# Shaping a nanobody against a Halosimplex protein

The target, a halobacterial output domain-containing protein from Halosimplex (possibly one domain of it): MSTTTPGHSDDSQPPSESVVSSVAAHKGVDQVALPPLYEALDPDALDALFSTPDGTGGRVTFDYAGCTVECASDGSVDVRDAAV

The starting binder, a nanobody (VHH): EVQLVESGGGLVQPGGSLTLSCAASGSISPEYTGAWYRQAPGKKRELVAGILSNGITLYMDSVKGRFTISRDNAKNSVYLQMNSLRAEDTAVYYCAALLTPGGGMPTMYWGQGTLVTVSS

Computed backbone of the complex, before any changes:
């Protein structure tokens, strides 16, 4: 009998998906109501930049959907309203 | 195939400046993303800065205000201007380019690394 728990979602969600979900939660809307992330930056590039074979450190900050987003390599995302 | 050739590393005193250059050759899309990573002895490789195809720049927090990434699309080159260098910036710096050939999966290409030593 396997002791592995199959079907578990990967807890290392790609940074691009974490950004969209965190901004949607911050604004209290469904993700489909947000503008596409690619209008702010290339989501495949964001994901690849944090996916080095040896691991990755650091965090990056950018504007998306009227918010300032800080995305860290560990998958944490901080969302703040953009300054006017 | 894509090759990345790095230059500009060296020994510098704290507070000094260096400019790293990375020239890409081969079959190049103008929509590539450039990046610099670094790896200090005994540490994991970490993203230092990135410059996306649309010109948006990304920096790790510890280098914001000190380092500037830029690119020259006509020369297929990416640069990292490093100012106010500190001992903790000592590392091997790697250039990387992310390409999406023919609409396929994105592929990351790496340079050989160039050593930056910040020491008094």

The site combines a helical stretch of the target, carrying A45, L46, A48, L49 and F50, with a strand running from R59 to F62 and nearby loop residues such as L41. Much of it is hydrophobic, with charge supplied by D42, D44, D54 and R59. The nanobody meets it with its three binding loops (CDRs) and part of its framework. Numbering is sequential along each chain and follows no antibody scheme.

Every structure and outcome here is computed, and none is measured. Each candidate adds substitutions to the working design, the best so far, and substituted residues always belong to the binder.

## 1. What does L58→Y/P106→D do to the starting design?

In CDR2, L58 rests against target V60, while P106 in CDR3 only grazes target D44. The candidate ranks lower, so the starting design stays.

The prediction cannot place this binder reliably, leaving no new contacts to interpret. Either the added hydroxyl or a negative charge near target D44 could be unfavorable, but their effects cannot be separated.

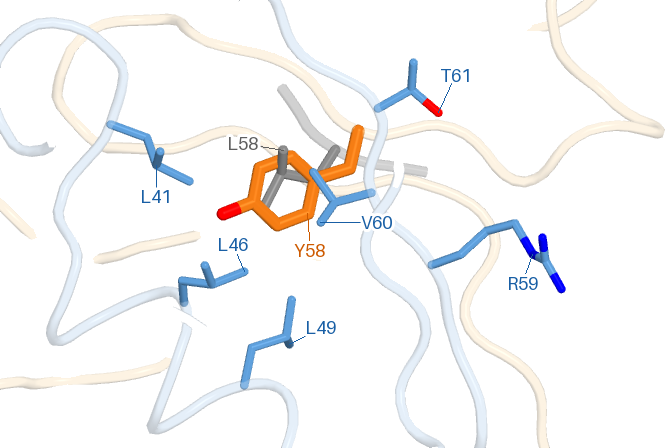
L58→Y near target L49, R59 and V60, with the old side chain gray, the new one orange and target residues blue. Dashes in these pictures mark polar contacts in a single prediction; some don't hold up in repeat predictions, and the text doesn't count them.

## 2. How does L52→F fare?

L52 in CDR2 lies against target L41, D42 and A45. Phenylalanine comes out ahead in the prediction and enters the working design.

F52 keeps target L41 and A45, leaves D42, and reaches L46 and L49. The pose shifts: binder L58 gains target F50, and binder Y59 forms a backbone-to-backbone hydrogen bond with target R59. Binder D61 moves away from the like charge of target E70, while binder W110 loses target T52. The larger ring probably fills this hydrophobic patch more completely.

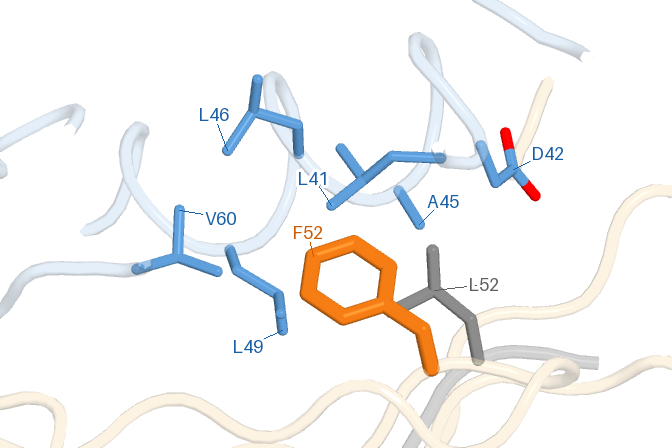
L52→F among target L41, D42, A45, L46 and L49.

## 3. What follows from L58→F?

L58 now touches target F50 and V60. With phenylalanine the ranking is about level, and leucine stays.

The ring adds target L49, as does binder L98, and binder T100 gains target D42 and D44. However, binder T33 and L47 lose target L49, and binder Y37 loses target T52. The extra bulk seems to redistribute contacts without a net benefit.

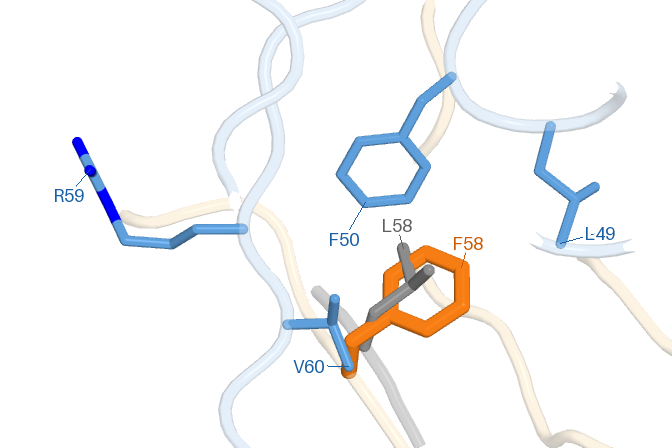
L58→F beside target L49, F50 and V60.

## 4. Does T57→I change the picture?

T57 in CDR2 makes only glancing contact with target V60. The candidate performs much the same in silico and is not kept.

Isoleucine skims that valine just as lightly. A more hydrophobic side chain presumably offers little when so little of it meets the target.

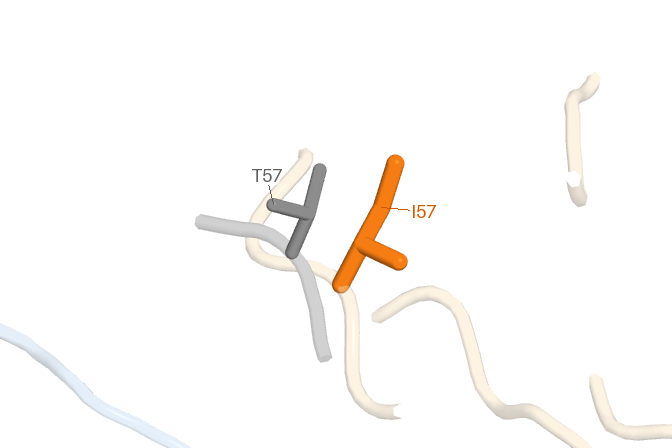
T57→I, with no target residue near enough to be drawn.

## 5. Where does N54→D/Y59→F rank?

Both CDR2 residues make hydrogen bonds: N54 to the backbone of target A40, and Y59, through its own backbone, to that of target R59. The modelled interface deteriorates, and the pair is dropped.

Binder D54 has no lasting contact and F59 only brushes target R59. Gains elsewhere, including a salt bridge from binder R45 to target D54, do not compensate. Aspartate lacks asparagine's side-chain hydrogen-bond donor, which may explain the lost bond to target A40, though neither substitution is tested alone.

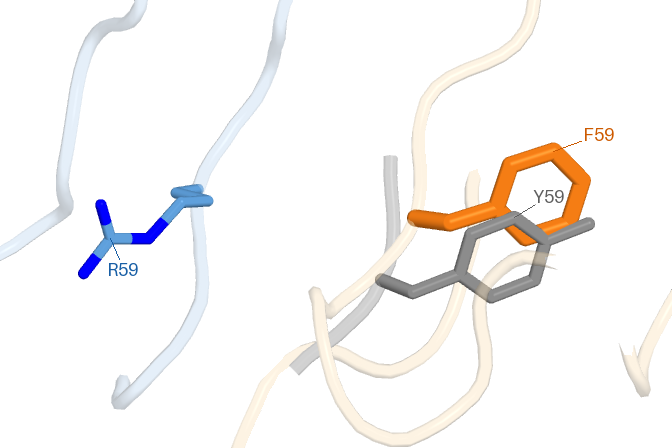
Y59→F next to target R59.

## 6. What happens with I56→M?

I56 in CDR2 nestles against target L41 and F62. Methionine underperforms in silico, so isoleucine remains.

M56 touches target A40 instead, and target R59 loses both its backbone bond to binder Y59 and its salt bridge to binder D61. The compact, branched isoleucine may seat this loop better than a flexible chain can.

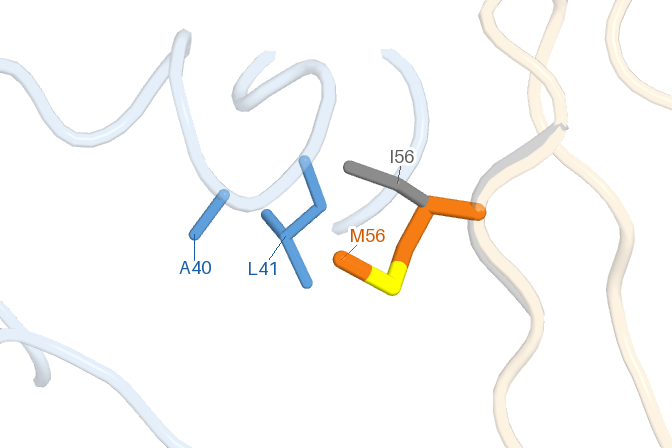
I56→M near target A40 and L41, with the old binder laid onto the new pose.

## 7. How does F52→Y/Y59→M compare?

F52 contacts target L41, A45, L46 and L49, while Y59 pairs with the backbone of target R59. This candidate comes out far behind in the prediction and is discarded.

Y52 loses target L46, and M59 keeps only a faint contact with target R59. Placing a hydroxyl among leucines is plausibly costly, but the missing backbone bond may matter too, so neither substitution takes sole blame.

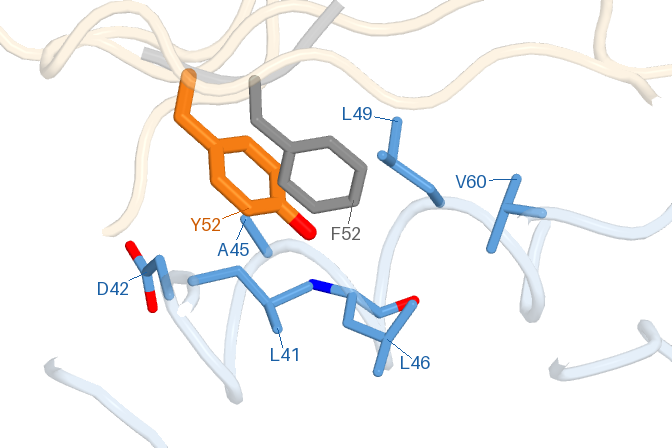
F52→Y among target L41, A45, L46 and L49.

## 8. What is the effect of I56→W?

The starting point is again isoleucine against target L41 and F62. Tryptophan is predicted to destabilize the complex, and the working design stands.

W56 holds target F62 but trades L41 for D63. The large indole probably fits poorly beside the leucine, and an aspartate is a less suitable partner for its hydrophobic surface.

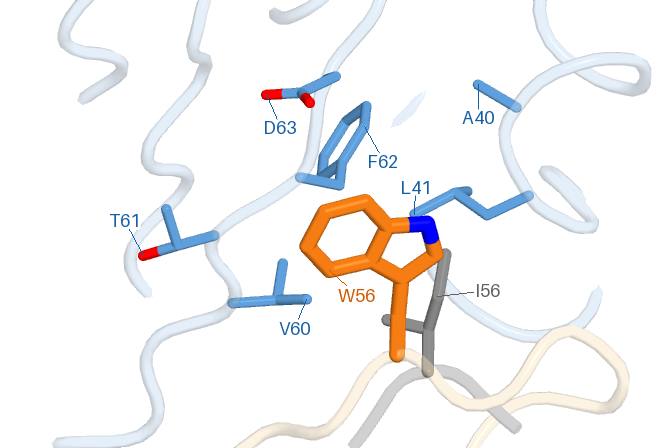
I56→W with target L41, F62 and D63.

## 9. How does the complex respond to F52→S?

Serine replaces the ring that sits against target L41, A45, L46 and L49. The candidate ranks far lower, and F52 stays.

No dependable binding arrangement emerges. A small polar side chain would likely leave the hydrophobic patch unfilled, removing an anchor for CDR2.

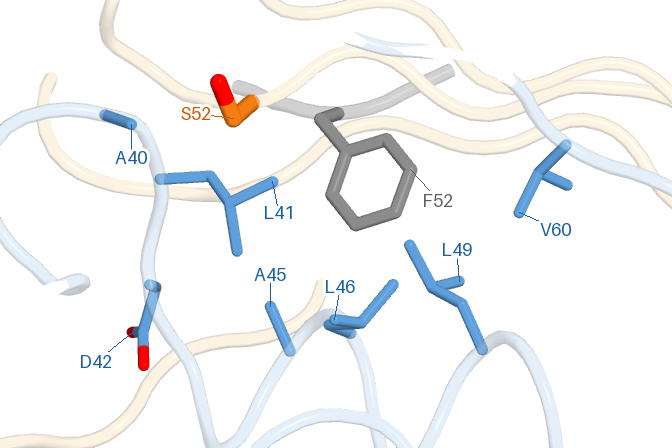
F52→S near target L41, A45, L46 and L49.

## 10. What does F52→P bring?

The same phenylalanine, lying on target A45 and the surrounding leucines, now becomes proline. It underperforms by a wide margin in silico and is set aside.

The binder's placement is again too uncertain to give contacts. Proline lacks the aromatic ring's reach and constrains the backbone, and either could be responsible.

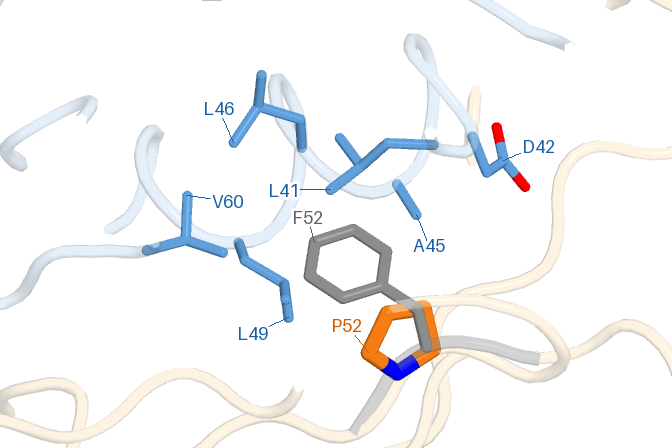
F52→P laid onto the earlier design's pose, near target L41, A45, L46 and L49.

## 11. Where does I56→F land?

Phenylalanine takes over from the isoleucine touching target L41 and F62. It comes out behind in the prediction, so I56 is retained.

F56 keeps both partners. Binder L47 gains a backbone hydrogen bond with target G57 and binder W110 regains target T52, while binder L58 loses target F50. These mixed changes do not clearly explain the result, though the methionine and tryptophan variants also suggest that isoleucine's shape matters.

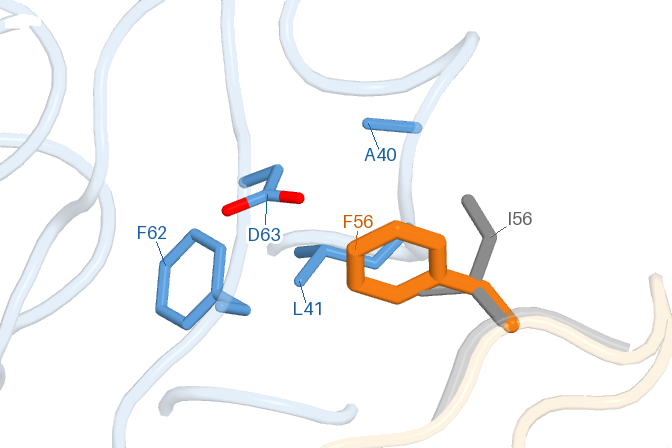
I56→F beside target L41 and F62, with the old binder laid onto the new pose.

## 12. What comes of L58→Q/M108→I?

L58 lies on target F50 and V60, and M108 in CDR3 on target A48 and L49. The modelled interface deteriorates, and neither substitution is carried forward.

Q58 retains only target V60, and I108 scarcely reaches target A48 and T52. Binder L98 moves from target A45 to L49, and binder T100 gains target D42 and D44. Thinner hydrophobic contact at either substituted position could account for the decline.

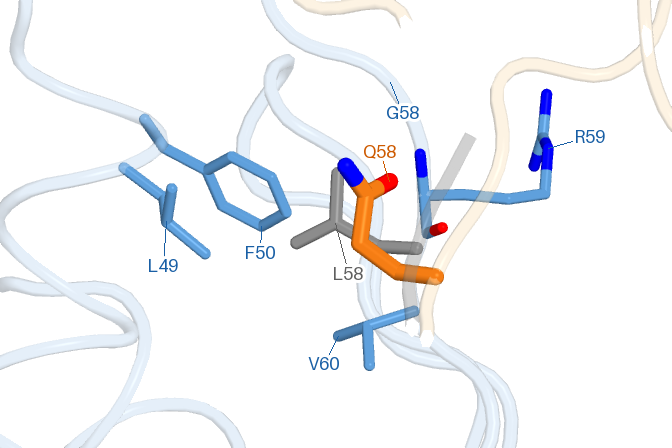
L58→Q near target L49, F50 and V60.

## 13. How does L98→F perform?

L98 in CDR3 leans on target A45 and A48. The substitution is predicted to stabilize the complex and joins the working design.

F98 keeps both alanines and extends to target D44. Binder W110 regains target T52, although binder F52 loses target L49. Alanines leave a helix face fairly flat, which probably suits a broad ring.

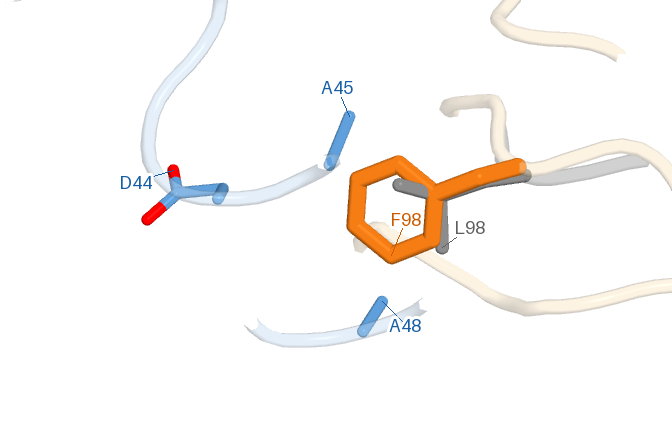
L98→F against target D44, A45 and A48.

## 14. What happens with T57→L/L58→A?

T57 just skims target V60, whereas L58 presses on target F50 and V60. The pair outperforms the working design in silico, and both substitutions are carried forward.

L57 lightly brushes target R59, V60 and T61, and A58 still reaches target F50 and V60. Binder A35 and F52 gain target L49, while binder W110 loses target T52 and binder D61 sits less snugly against target R59. A smaller residue at 58 may let its neighbors settle closer, but leucine at 57 could also contribute.

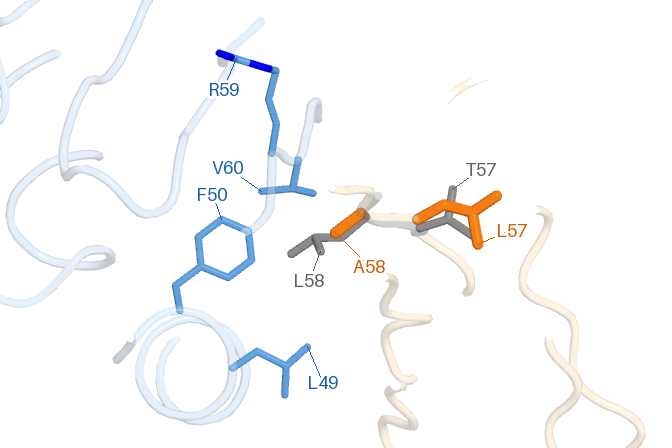
T57→L/L58→A with target L49, F50, R59 and V60.

## 15. Where does T33→L/G102→A rank?

T33 in CDR1 touches target A45 and L49, and G102 in CDR3 has no consistent partner. The prediction is roughly a tie, leaving the working design unchanged.

L33 meets the same residues, and A102 remains unengaged. Binder D61 and W110 pick up target G57 and T52 respectively, but binder A35 and M108 lose target L49, and binder A58 loses target F50. The gains and losses appear to cancel.

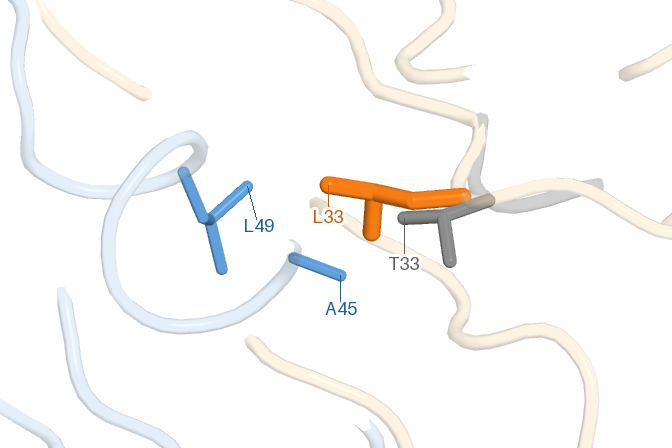
T33→L beside target A45 and L49.

## 16. What does E31→I do?

E31 in CDR1 makes no persistent contact with the target. The candidate ranks about the same and is not adopted.

I31 finds no partner either, although binder L47 gains target G58. Exchanging charge for hydrophobicity probably matters little outside the contact surface.

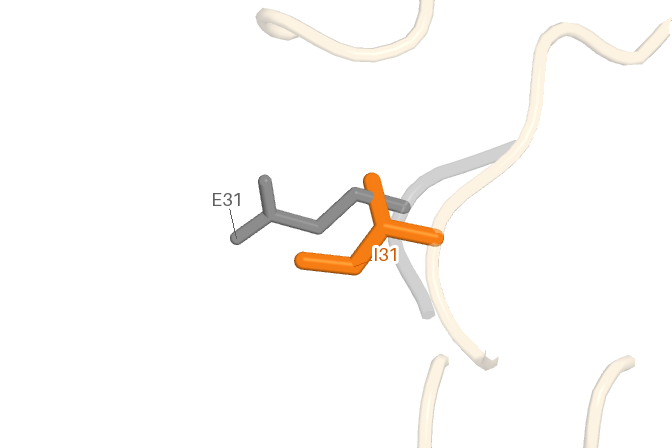
E31→I, with no target residue close enough to appear.

## 17. How does F98→Y fare?

F98 covers target D44, A45 and A48. The modelled interface holds about steady, and phenylalanine stays.

Y98 covers the same residues, and binder L47 gains target G58. The ring seems to do the work, with the hydroxyl perhaps tolerated because this part of the site borders polar residues.

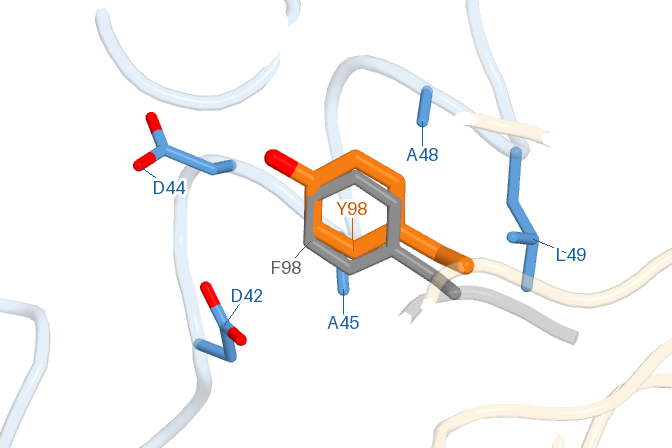
F98→Y near target D42, D44, A45 and A48.

## What does this target want from a binder?

The best design is candidate 14, carrying L52→F/T57→L/L58→A/L98→F. It ranks far higher than the start, and its predicted interface is moderately confident.

Its sequence: EVQLVESGGGLVQPGGSLTLSCAASGSISPEYTGAWYRQAPGKKRELVAGIFSNGILAYMDSVKGRFTISRDNAKNSVYLQMNSLRAEDTAVYYCAAFLTPGGGMPTMYWGQGTLVTVSS

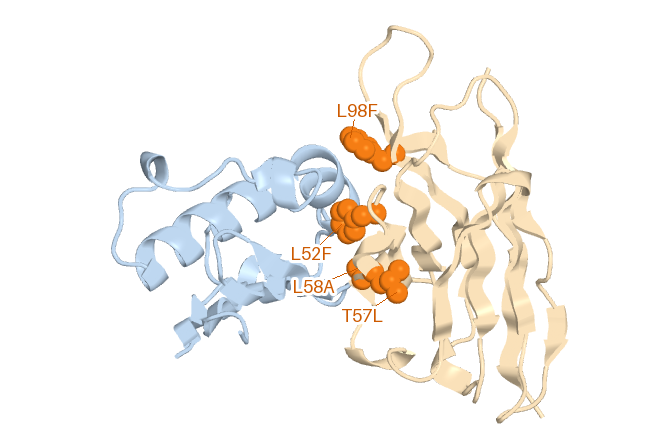
The whole final complex, with the target pale blue, the binder pale orange and side chains that differ from the start as orange spheres.

The predictions favor close hydrophobic cover of the target's helical face. Phenylalanine at binder 52 meets target L41, A45, L46 and L49, and phenylalanine or tyrosine at binder 98 spans target D44, A45 and A48. Binder T33, A35, L47 and M108 gather around target L49.

Toward the target's strand, fit appears to count for more than bulk. Isoleucine is preferred at binder 56, bridging target L41 and F62. At binder 58 the favored designs are nonpolar, with alanine ranking highest when accompanied by L57.

The best model also keeps hydrogen bonds from binder Y37, N54 and Y59 to the backbone of target L49, A40 and R59 respectively, plus a salt bridge from binder D61 to target R59.

The predictions argue against serine or proline at binder 52, and against methionine or large rings at 56. Tyrosine at 52, tyrosine or glutamine at 58, and the substitutions at 54, 59, 106 and 108 deserve caution, although they appear only in pairs. Added hydrophobicity alone at binder 31 or 57, tried as isoleucine, brings no predicted gain.